Engineer: The target is a bacterial ammonia monooxygenase, possibly one domain of it: MPKFSAVELSKIEDRKGMAFQCPGCGCAHFVQINPKFSPCWQFNGDVERPTVSPSILVKTRWADEHKVCHSFVKDGQIQFLGDCTHALAGKTVEIPDWED

The starting nanobody, numbered sequentially along its chain, is: QVQLQESGGGLVQAGGSLRLSCTTSGFTISFRVPSWFRQAPGEEREFVGAITGSLGSTYYADSVKGRFTISRDNAKNTFYLQMNSLKTEDTAVYYCAALRVLSEGIDDPENYPYWGQGTQVTVSS

Folding the sequences together gives this model.
């Protein structure tokens, strides 16, 4: 079962990339792989055992909350760095299978 | 083929309550960002709140925080807006919407690819 799925964001033409379901945040994250856009990640093309570089940093500010999800994705696993604000900070786990 | 459909709008007295539902088809709401927006006459479409992903974190606009509650039933692909202590300034067309991924601003309607048709909520004094 694939862990990454191809998605196209919204109305912007050619804004395609990959998405995965983040077990730390409980939400899907977008990984831009089209070099026309910035930032852009390198992706090994393997949706079953994805590797991307560099690290993925997702920062969300909402009202008084600051949320950080900072990770490396390698060989289908996600390694969360210690600056994550969720319960999996500092842990490495399998990326769950993508659910449509 | 993705469809969102609101229901439950209507006329209610100030101080009253109303519950909106949004049924989705063509995608599941798990690991997604179901959201509610509203638009009063002559105003821009305004973010009301969202519920995120499998963990169910909720976010609300300041104007509704403490009065409105978003919930969902993933098995039914349905999410809800419980509106309590309604005020006349809550009068608007309410829209459900959804993001596929959290990498976009959740309060910006321009980021939402999927929208319902809207349901009117009218709060009388």
């Amino acid at each position: 079962m694939p862990k990454f799925s191809a998605v196209e964001l919204s109305k912007i033409e050619d804004r395609k990339g990959m998405a995965f379901q983040c077990p730390g945040c409980g939400c899907a994250h977008f990984v831009q792989i089209n070099p026309k856009f910035s930032p852009c990640w390198q992706f090994n093309g393997d949706v079953e055992r994805p590797t991307v570089s560099p690290s993925i940093l997702v920062k969300t500010r909402w009202a008084d909350e600051h949320k950080v999800c900072h990770s490396f994705v390698k060989d289908g696993q996600i390694q969360f760095l210690g600056d994550c604000t969720h319960a999996l900070a500092g842990k490495t786990v399998e990326i769950p299978d993508w659910e449509d | 083929q993705v469809q969102l459909q609101e229901s439950g709008g209507g006329l209610v007295q100030a101080g009253g309550s109303l519950r909106l539902s949004c049924t989705t088809s063509g995608f599941t709401i798990s690991f997604r960002v179901p959201s509610w927006f509203r638009q009063a006459p002559g105003e821009e479409r305004e973010f009301v709140g969202a519920i995120t992903g499998s963990l169910g974190s909720t976010y609300y606009a300041d104007s509704v925080k403490g009065r409105f509650t978003i919930s969902r039933d993933n098995a039914k692909n349905t999410f809800y807006l419980q509106m309590n202590s309604l005020k006349t300034e809550d009068t608007a067309v309410y829209y459900c919407a959804a993001l596929r991924v959290l990498s976009e601003g959740i309060d910006d309607p321009e980021n939402y690819p999927y929208w319902g048709q809207g349901t009117q909520v009218t709060v009388s004094s």

Analyst: Every structure and every effect on binding here comes from a computational prediction, not a measurement.

Engineer: What does F31W+R100L do to the starting design?

Analyst: It is predicted to improve binding, so both mutations are kept. In CDR1, Phe31 rests against the target's Gln21, Gly26 and Cys27. The larger Trp31 keeps those contacts and a backbone hydrogen bond to target Ala28, and also reaches Cys22, Pro23 and Pro96. In CDR3, both Arg100 and Leu100 only graze the target. The broader ring is the likelier cause, though neither mutation is tested alone.

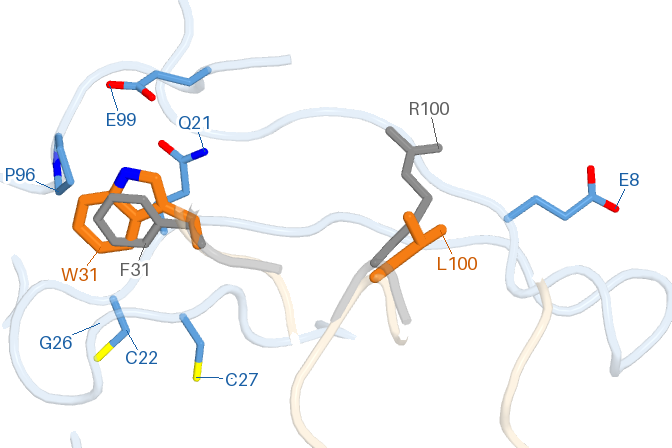
F31W+R100L near target Gln21, Cys22 and Pro96, with old side chains gray, new ones orange and target residues blue. Dashes in these pictures mark polar contacts in a single prediction; a bond that most other predictions lack is treated as absent in the text.

Engineer: What about adding T52Y+L102V+E110Y?

Analyst: Predicted binding is weaker. Tyr52 in CDR2 gains contact with target Cys27 and Trp62. In CDR3, the shorter Val102 keeps its backbone bond to target Ala28 but trades Thr60 for Cys27, and position 110 has no lasting contact either way. Binder Trp31 also loses Cys22 and Pro96, which may outweigh the gains.

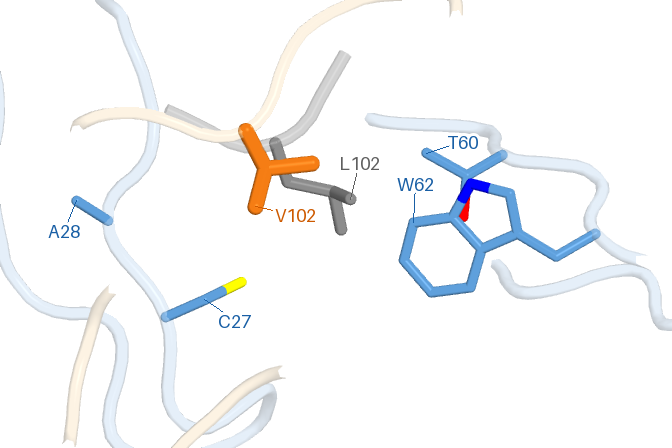
L102V beside target Cys27, Ala28, Thr60 and Trp62.

Engineer: How does R32Y+G53R fare?

Analyst: It is predicted to impair binding severely, and the nanobody can no longer be placed reliably. Arg32 in CDR1 had lain against target Trp98 and hydrogen-bonded to the Glu99 backbone. Gly53 in CDR2 sat close to target Gly26 and Cys27, where an arginine may not fit. Either mutation could be responsible.

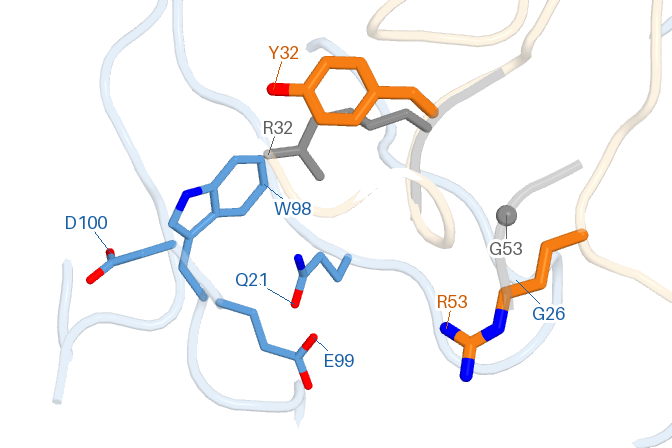
R32Y+G53R with target Gly26, Trp98 and Glu99.

Engineer: And D107M alone, in CDR3?

Analyst: That is predicted to weaken binding. Asp107 has no stable partner in the best design so far, while Met107 reaches target Trp62. However, binder Arg32 loses its hydrogen bond to the target's Glu99 backbone. An added hydrophobic contact apparently need not benefit the interface as a whole.

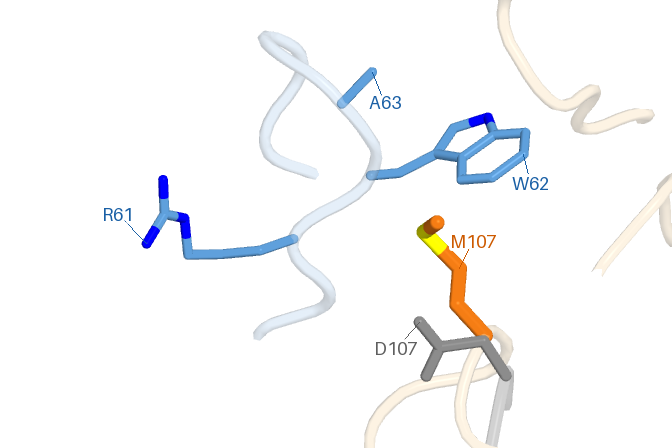
D107M near target Arg61, Trp62 and Ala63.

Engineer: What happens with T28L+S30L in CDR1?

Analyst: This variant's predicted binding is weaker. Thr28 had a backbone hydrogen bond with target Asp100, whereas Leu28 leans on Glu99 and Leu30 only brushes Gly26. Binder Arg32 gains a salt bridge to Asp100 but loses its Glu99 bond, and Trp31 loses target Cys22 and Pro23. Leucines may be a poor match for the target's acidic tail.

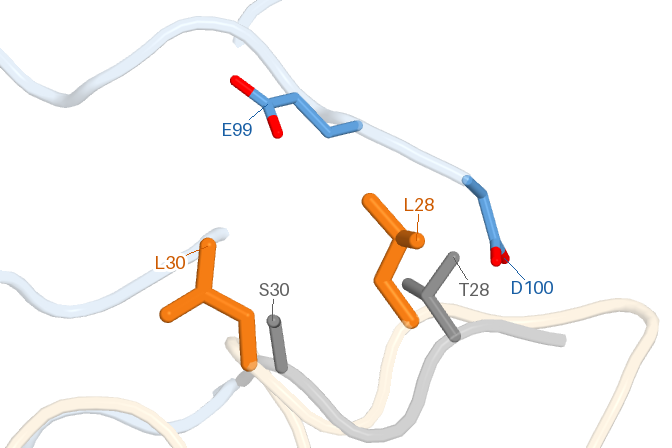
T28L+S30L beside target Glu99 and Asp100.

Engineer: What comes of F27Y+L55P+Y112W?

Analyst: Together they are predicted to impair binding. Tyr27 in CDR1 loses a faint contact with target Asp100, and Pro55 in CDR2 gives up the leucine's packing against Cys25 and Gly26. Trp112 in CDR3 finds target Leu9, but the nanobody shifts and its Trp31 leaves Cys22, Pro23 and Pro96. The shift can't be traced to one mutation.

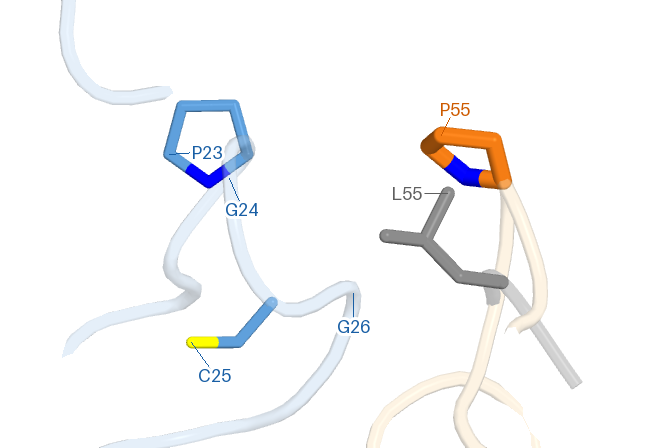
L55P next to target Pro23, Gly24, Cys25 and Gly26.

Engineer: How about T28M+V101L+L102I?

Analyst: Predicted binding is much weaker, with no dependable bound arrangement to inspect. All three original residues were engaged: Thr28 with target Asp100, Val101 with Ala28, His29 and Phe30, and Leu102 with Thr60 and the Ala28 backbone. The CDR3 mutations stay hydrophobic but alter length or branching, which a close fit might not tolerate.

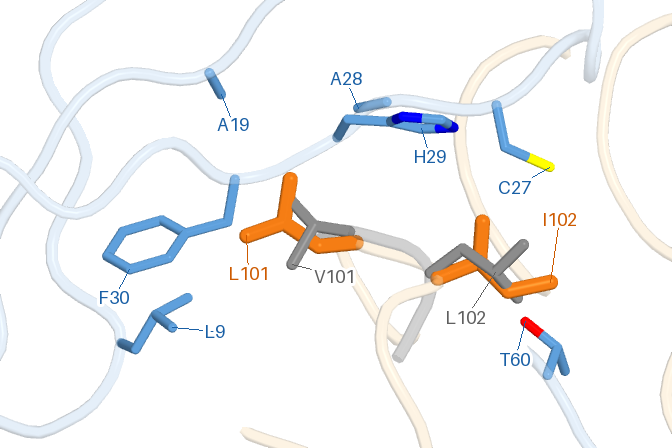
V101L+L102I among target Ala28, His29, Phe30 and Thr60.

Engineer: What is the effect of W31Y+S54R+I106G?

Analyst: The combination is predicted to weaken binding. Tyr31 retains target Gln21 and the Ala28 backbone bond but loses the rest of the tryptophan's patch. Arg54 in CDR2 makes the same backbone bond to target Gly26 as serine did. Gly106 in CDR3 gains a backbone bond to target Arg61 but has no side chain for Trp62. Lost packing is a plausible cause, despite new contacts from binder Ala50 and Asp107.

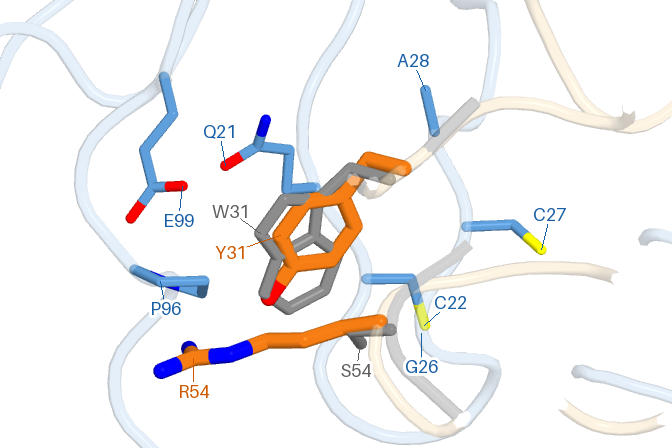
W31Y+S54R with target Gln21, Gly26, Ala28 and Pro96.

Engineer: And S30K+S54K+S103P?

Analyst: Predicted binding is much stronger, making this the best design so far. Where Ser30 only skimmed target Glu99, Lys30 forms a salt bridge. Lys54 lies against target Gly26 in place of the backbone bond. In CDR3, Pro103 makes a backbone hydrogen bond to target Thr60, and neighbouring Glu104 gains one to Arg61. Charge pairing and a stiffer loop could both contribute, evidently offsetting losses that include Trp31's bond to target Ala28 and Arg32's contact with Trp98.

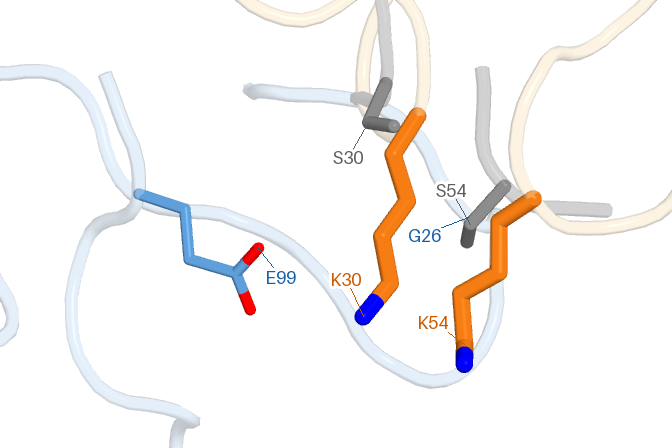
S30K+S54K with target Glu99 and Gly26.

Engineer: From that design, what does V101L do by itself?

Analyst: It is predicted to weaken binding sharply. Val101 nestles among target Leu9, Ala28, His29 and Phe30, while Leu101 keeps only Leu9. Farther off, binder Thr28 loses its backbone bond to Asp100, and framework Lys65 its salt bridge to target Asp64. The site seems too tight for an extra carbon, which also fits the earlier variant containing V101L.

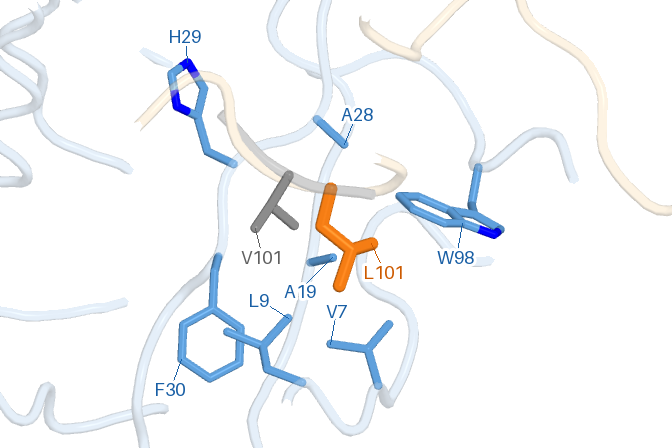
V101L among target Leu9, Ala28, His29 and Phe30.

Engineer: What about T52V in CDR2?

Analyst: This mutation is predicted to impair binding. Both side chains touch target Trp62, so the direct contact doesn't explain it. Elsewhere, binder Val33 loses Trp62, Tyr59 loses its hydrogen bond to target Lys67, and Trp31 trades Pro23 for Cys27. Valine has a methyl in place of threonine's hydroxyl, so that hydroxyl may help position its neighbours.

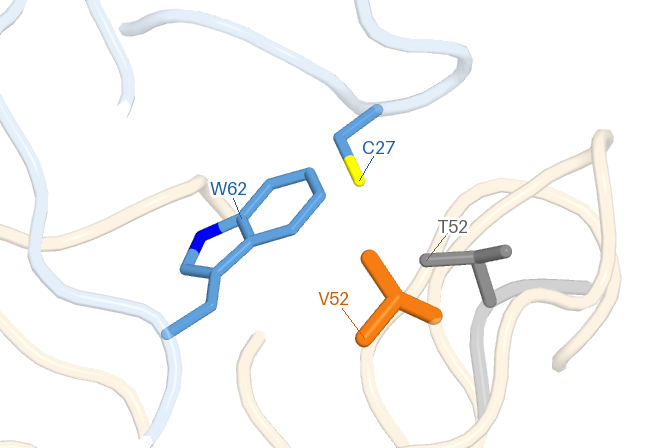
T52V beside target Cys27 and Trp62.

Engineer: How does I106L+P113Q in CDR3 turn out?

Analyst: Predicted binding is weaker. Leu106 still meets target Trp62 but lacks the isoleucine's backbone bond to Arg61, and Gln113 gains only a glancing contact with Leu9. The salt bridge from binder Lys65 to Asp64 also disappears. Changing the branching or removing the proline could have altered the loop's shape.

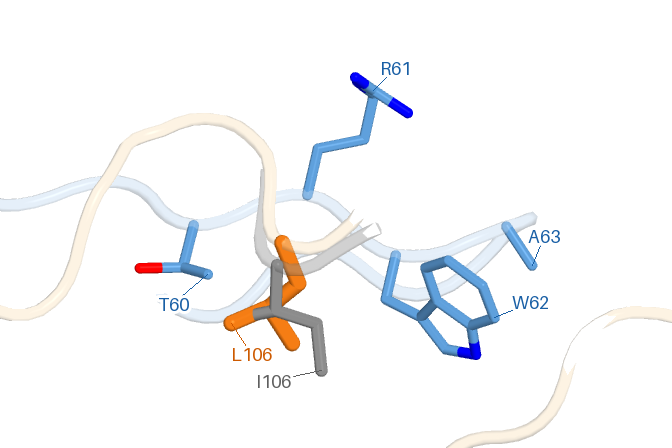
I106L near target Thr60, Arg61, Trp62 and Ala63.

Engineer: What follows from V33L+L55E+D107N?

Analyst: The set is predicted to strengthen binding and is carried forward. Leu33 in CDR1 spans target Cys27 and Trp62 as valine did, perhaps filling the space better. In CDR2, Glu55 gives up the leucine's contact with target Gly26. Position 107 exchanges a salt bridge with target Arg61 for packing against Ala63 and a hydrogen bond to its backbone, while binder Leu102 gains Cys25. The individual contributions can't be separated.

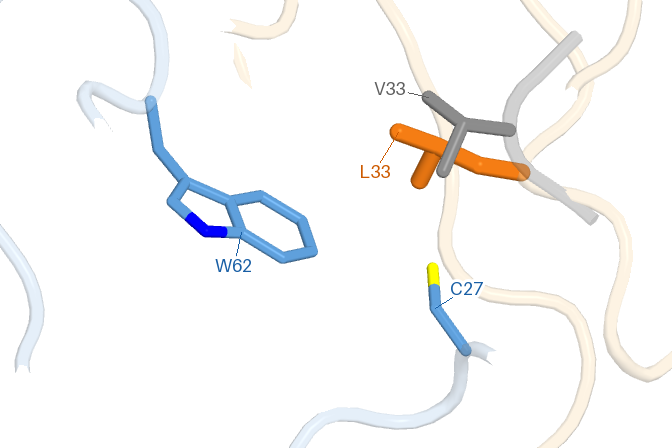
V33L with target Cys27 and Trp62.

Engineer: And L33I+E104S on top of that?

Analyst: Predicted binding is far weaker. Ile33 keeps the same partners, but Ser104 loses the backbone bond to target Arg61 and hardly reaches Thr60. Binder Lys30 loses its Glu99 salt bridge, and Leu100 and Leu102 lose target Val7 and Cys25, although Trp31 and Arg32 regain some contacts. Since the bond lost at 104 belongs to the backbone, the effect may work through loop positioning, from either mutation.

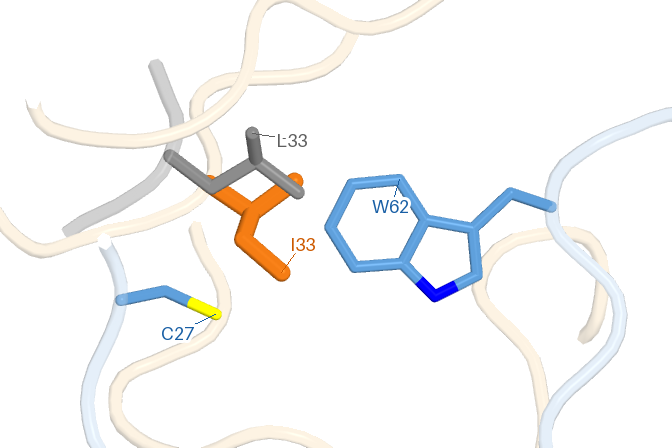
L33I with target Cys27 and Trp62.

Engineer: What does K30R+T52R+Y59W give?

Analyst: It is predicted to impair binding. Arg30 keeps the positive charge but not the salt bridge to target Glu99. In CDR2, Arg52 adds Cys27 and a hydrogen bond to the target's Cys25 backbone, while Trp59 stays on Trp62 but loses the tyrosine's bond to Lys67. Binder Ile106 also loses its backbone bond to Arg61. The lost polar pairings may matter more than the new contacts.

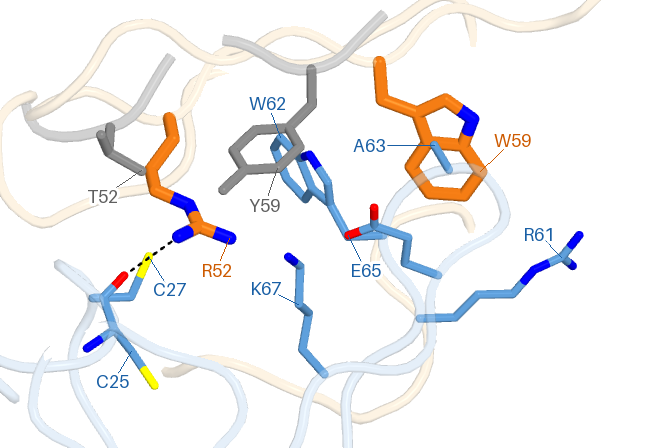
T52R+Y59W near target Cys25, Cys27, Trp62 and Lys67.

Engineer: What about G105Y in CDR3?

Analyst: It is predicted to improve binding and is kept. Gly105 made only light contact with target Thr60 and Arg61, whereas Tyr105 lies against Arg61, although binder Asn107 stops packing against Ala63. An aromatic ring suits arginine's long chain and flat, charged tip, which probably explains the gain from this single mutation.

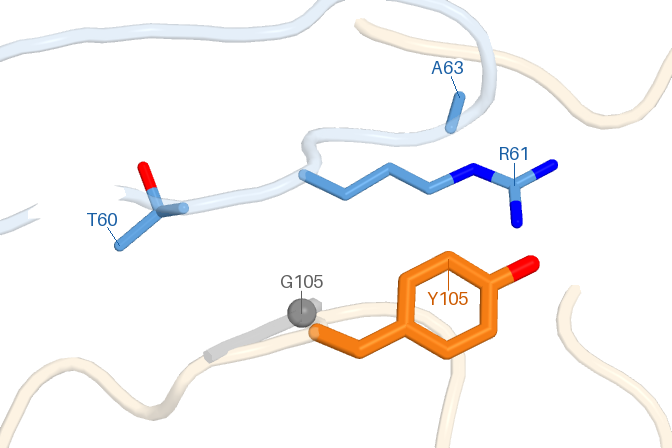
G105Y beside target Thr60, Arg61 and Ala63.

Engineer: Which design is best overall?

Analyst: The one carrying S30K+F31W+V33L+S54K+L55E+R100L+S103P+G105Y+D107N, whose predicted binding is much stronger than the starting design's: QVQLQESGGGLVQAGGSLRLSCTTSGFTIKWRLPSWFRQAPGEEREFVGAITGKEGSTYYADSVKGRFTISRDNAKNTFYLQMNSLKTEDTAVYYCAALLVLPEYINDPENYPYWGQGTQVTVSS

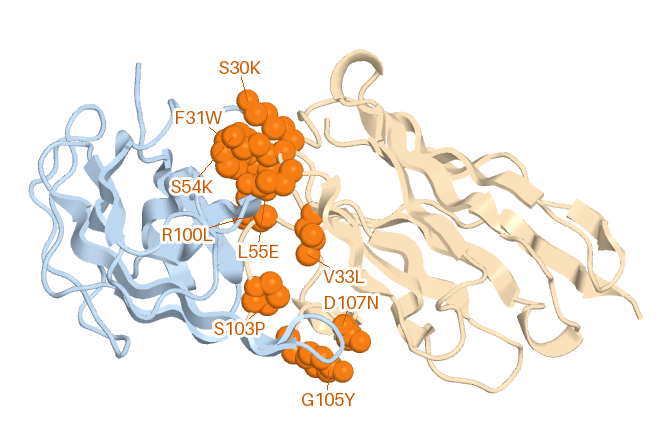
The whole final complex, with the target pale blue, the binder pale orange and side chains that differ from the start as orange spheres.

Engineer: So what does this target want from a binder?

Analyst: In CDR1, the predictions favor a broad aromatic, Trp31, over the target's Gln21, Pro23 and Pro96. Beside it, Lys30 and Thr28 engage the acidic tail at Glu99 and Asp100.

In CDR3, they favor compact Val101 against target Leu9, Ala28, His29 and Phe30, with Leu102 bonded to the Ala28 backbone. Binder Glu104 and Ile106 pair with the backbone of target Arg61, Tyr105 rests on that residue, and polar Asn107 bonds to Ala63. Target Trp62 is surrounded by the binder's Leu33, Thr52, Tyr59, Leu102 and Ile106.

The clearest things to avoid, from single mutations, are leucine at 101, valine at 52 and methionine at 107. Apart from Tyr105, the other preferences rest on grouped mutations and are less certain. Even conservative swaps can weaken predicted binding here, so a new contact has to be weighed against the packing and hydrogen bonds it disturbs elsewhere.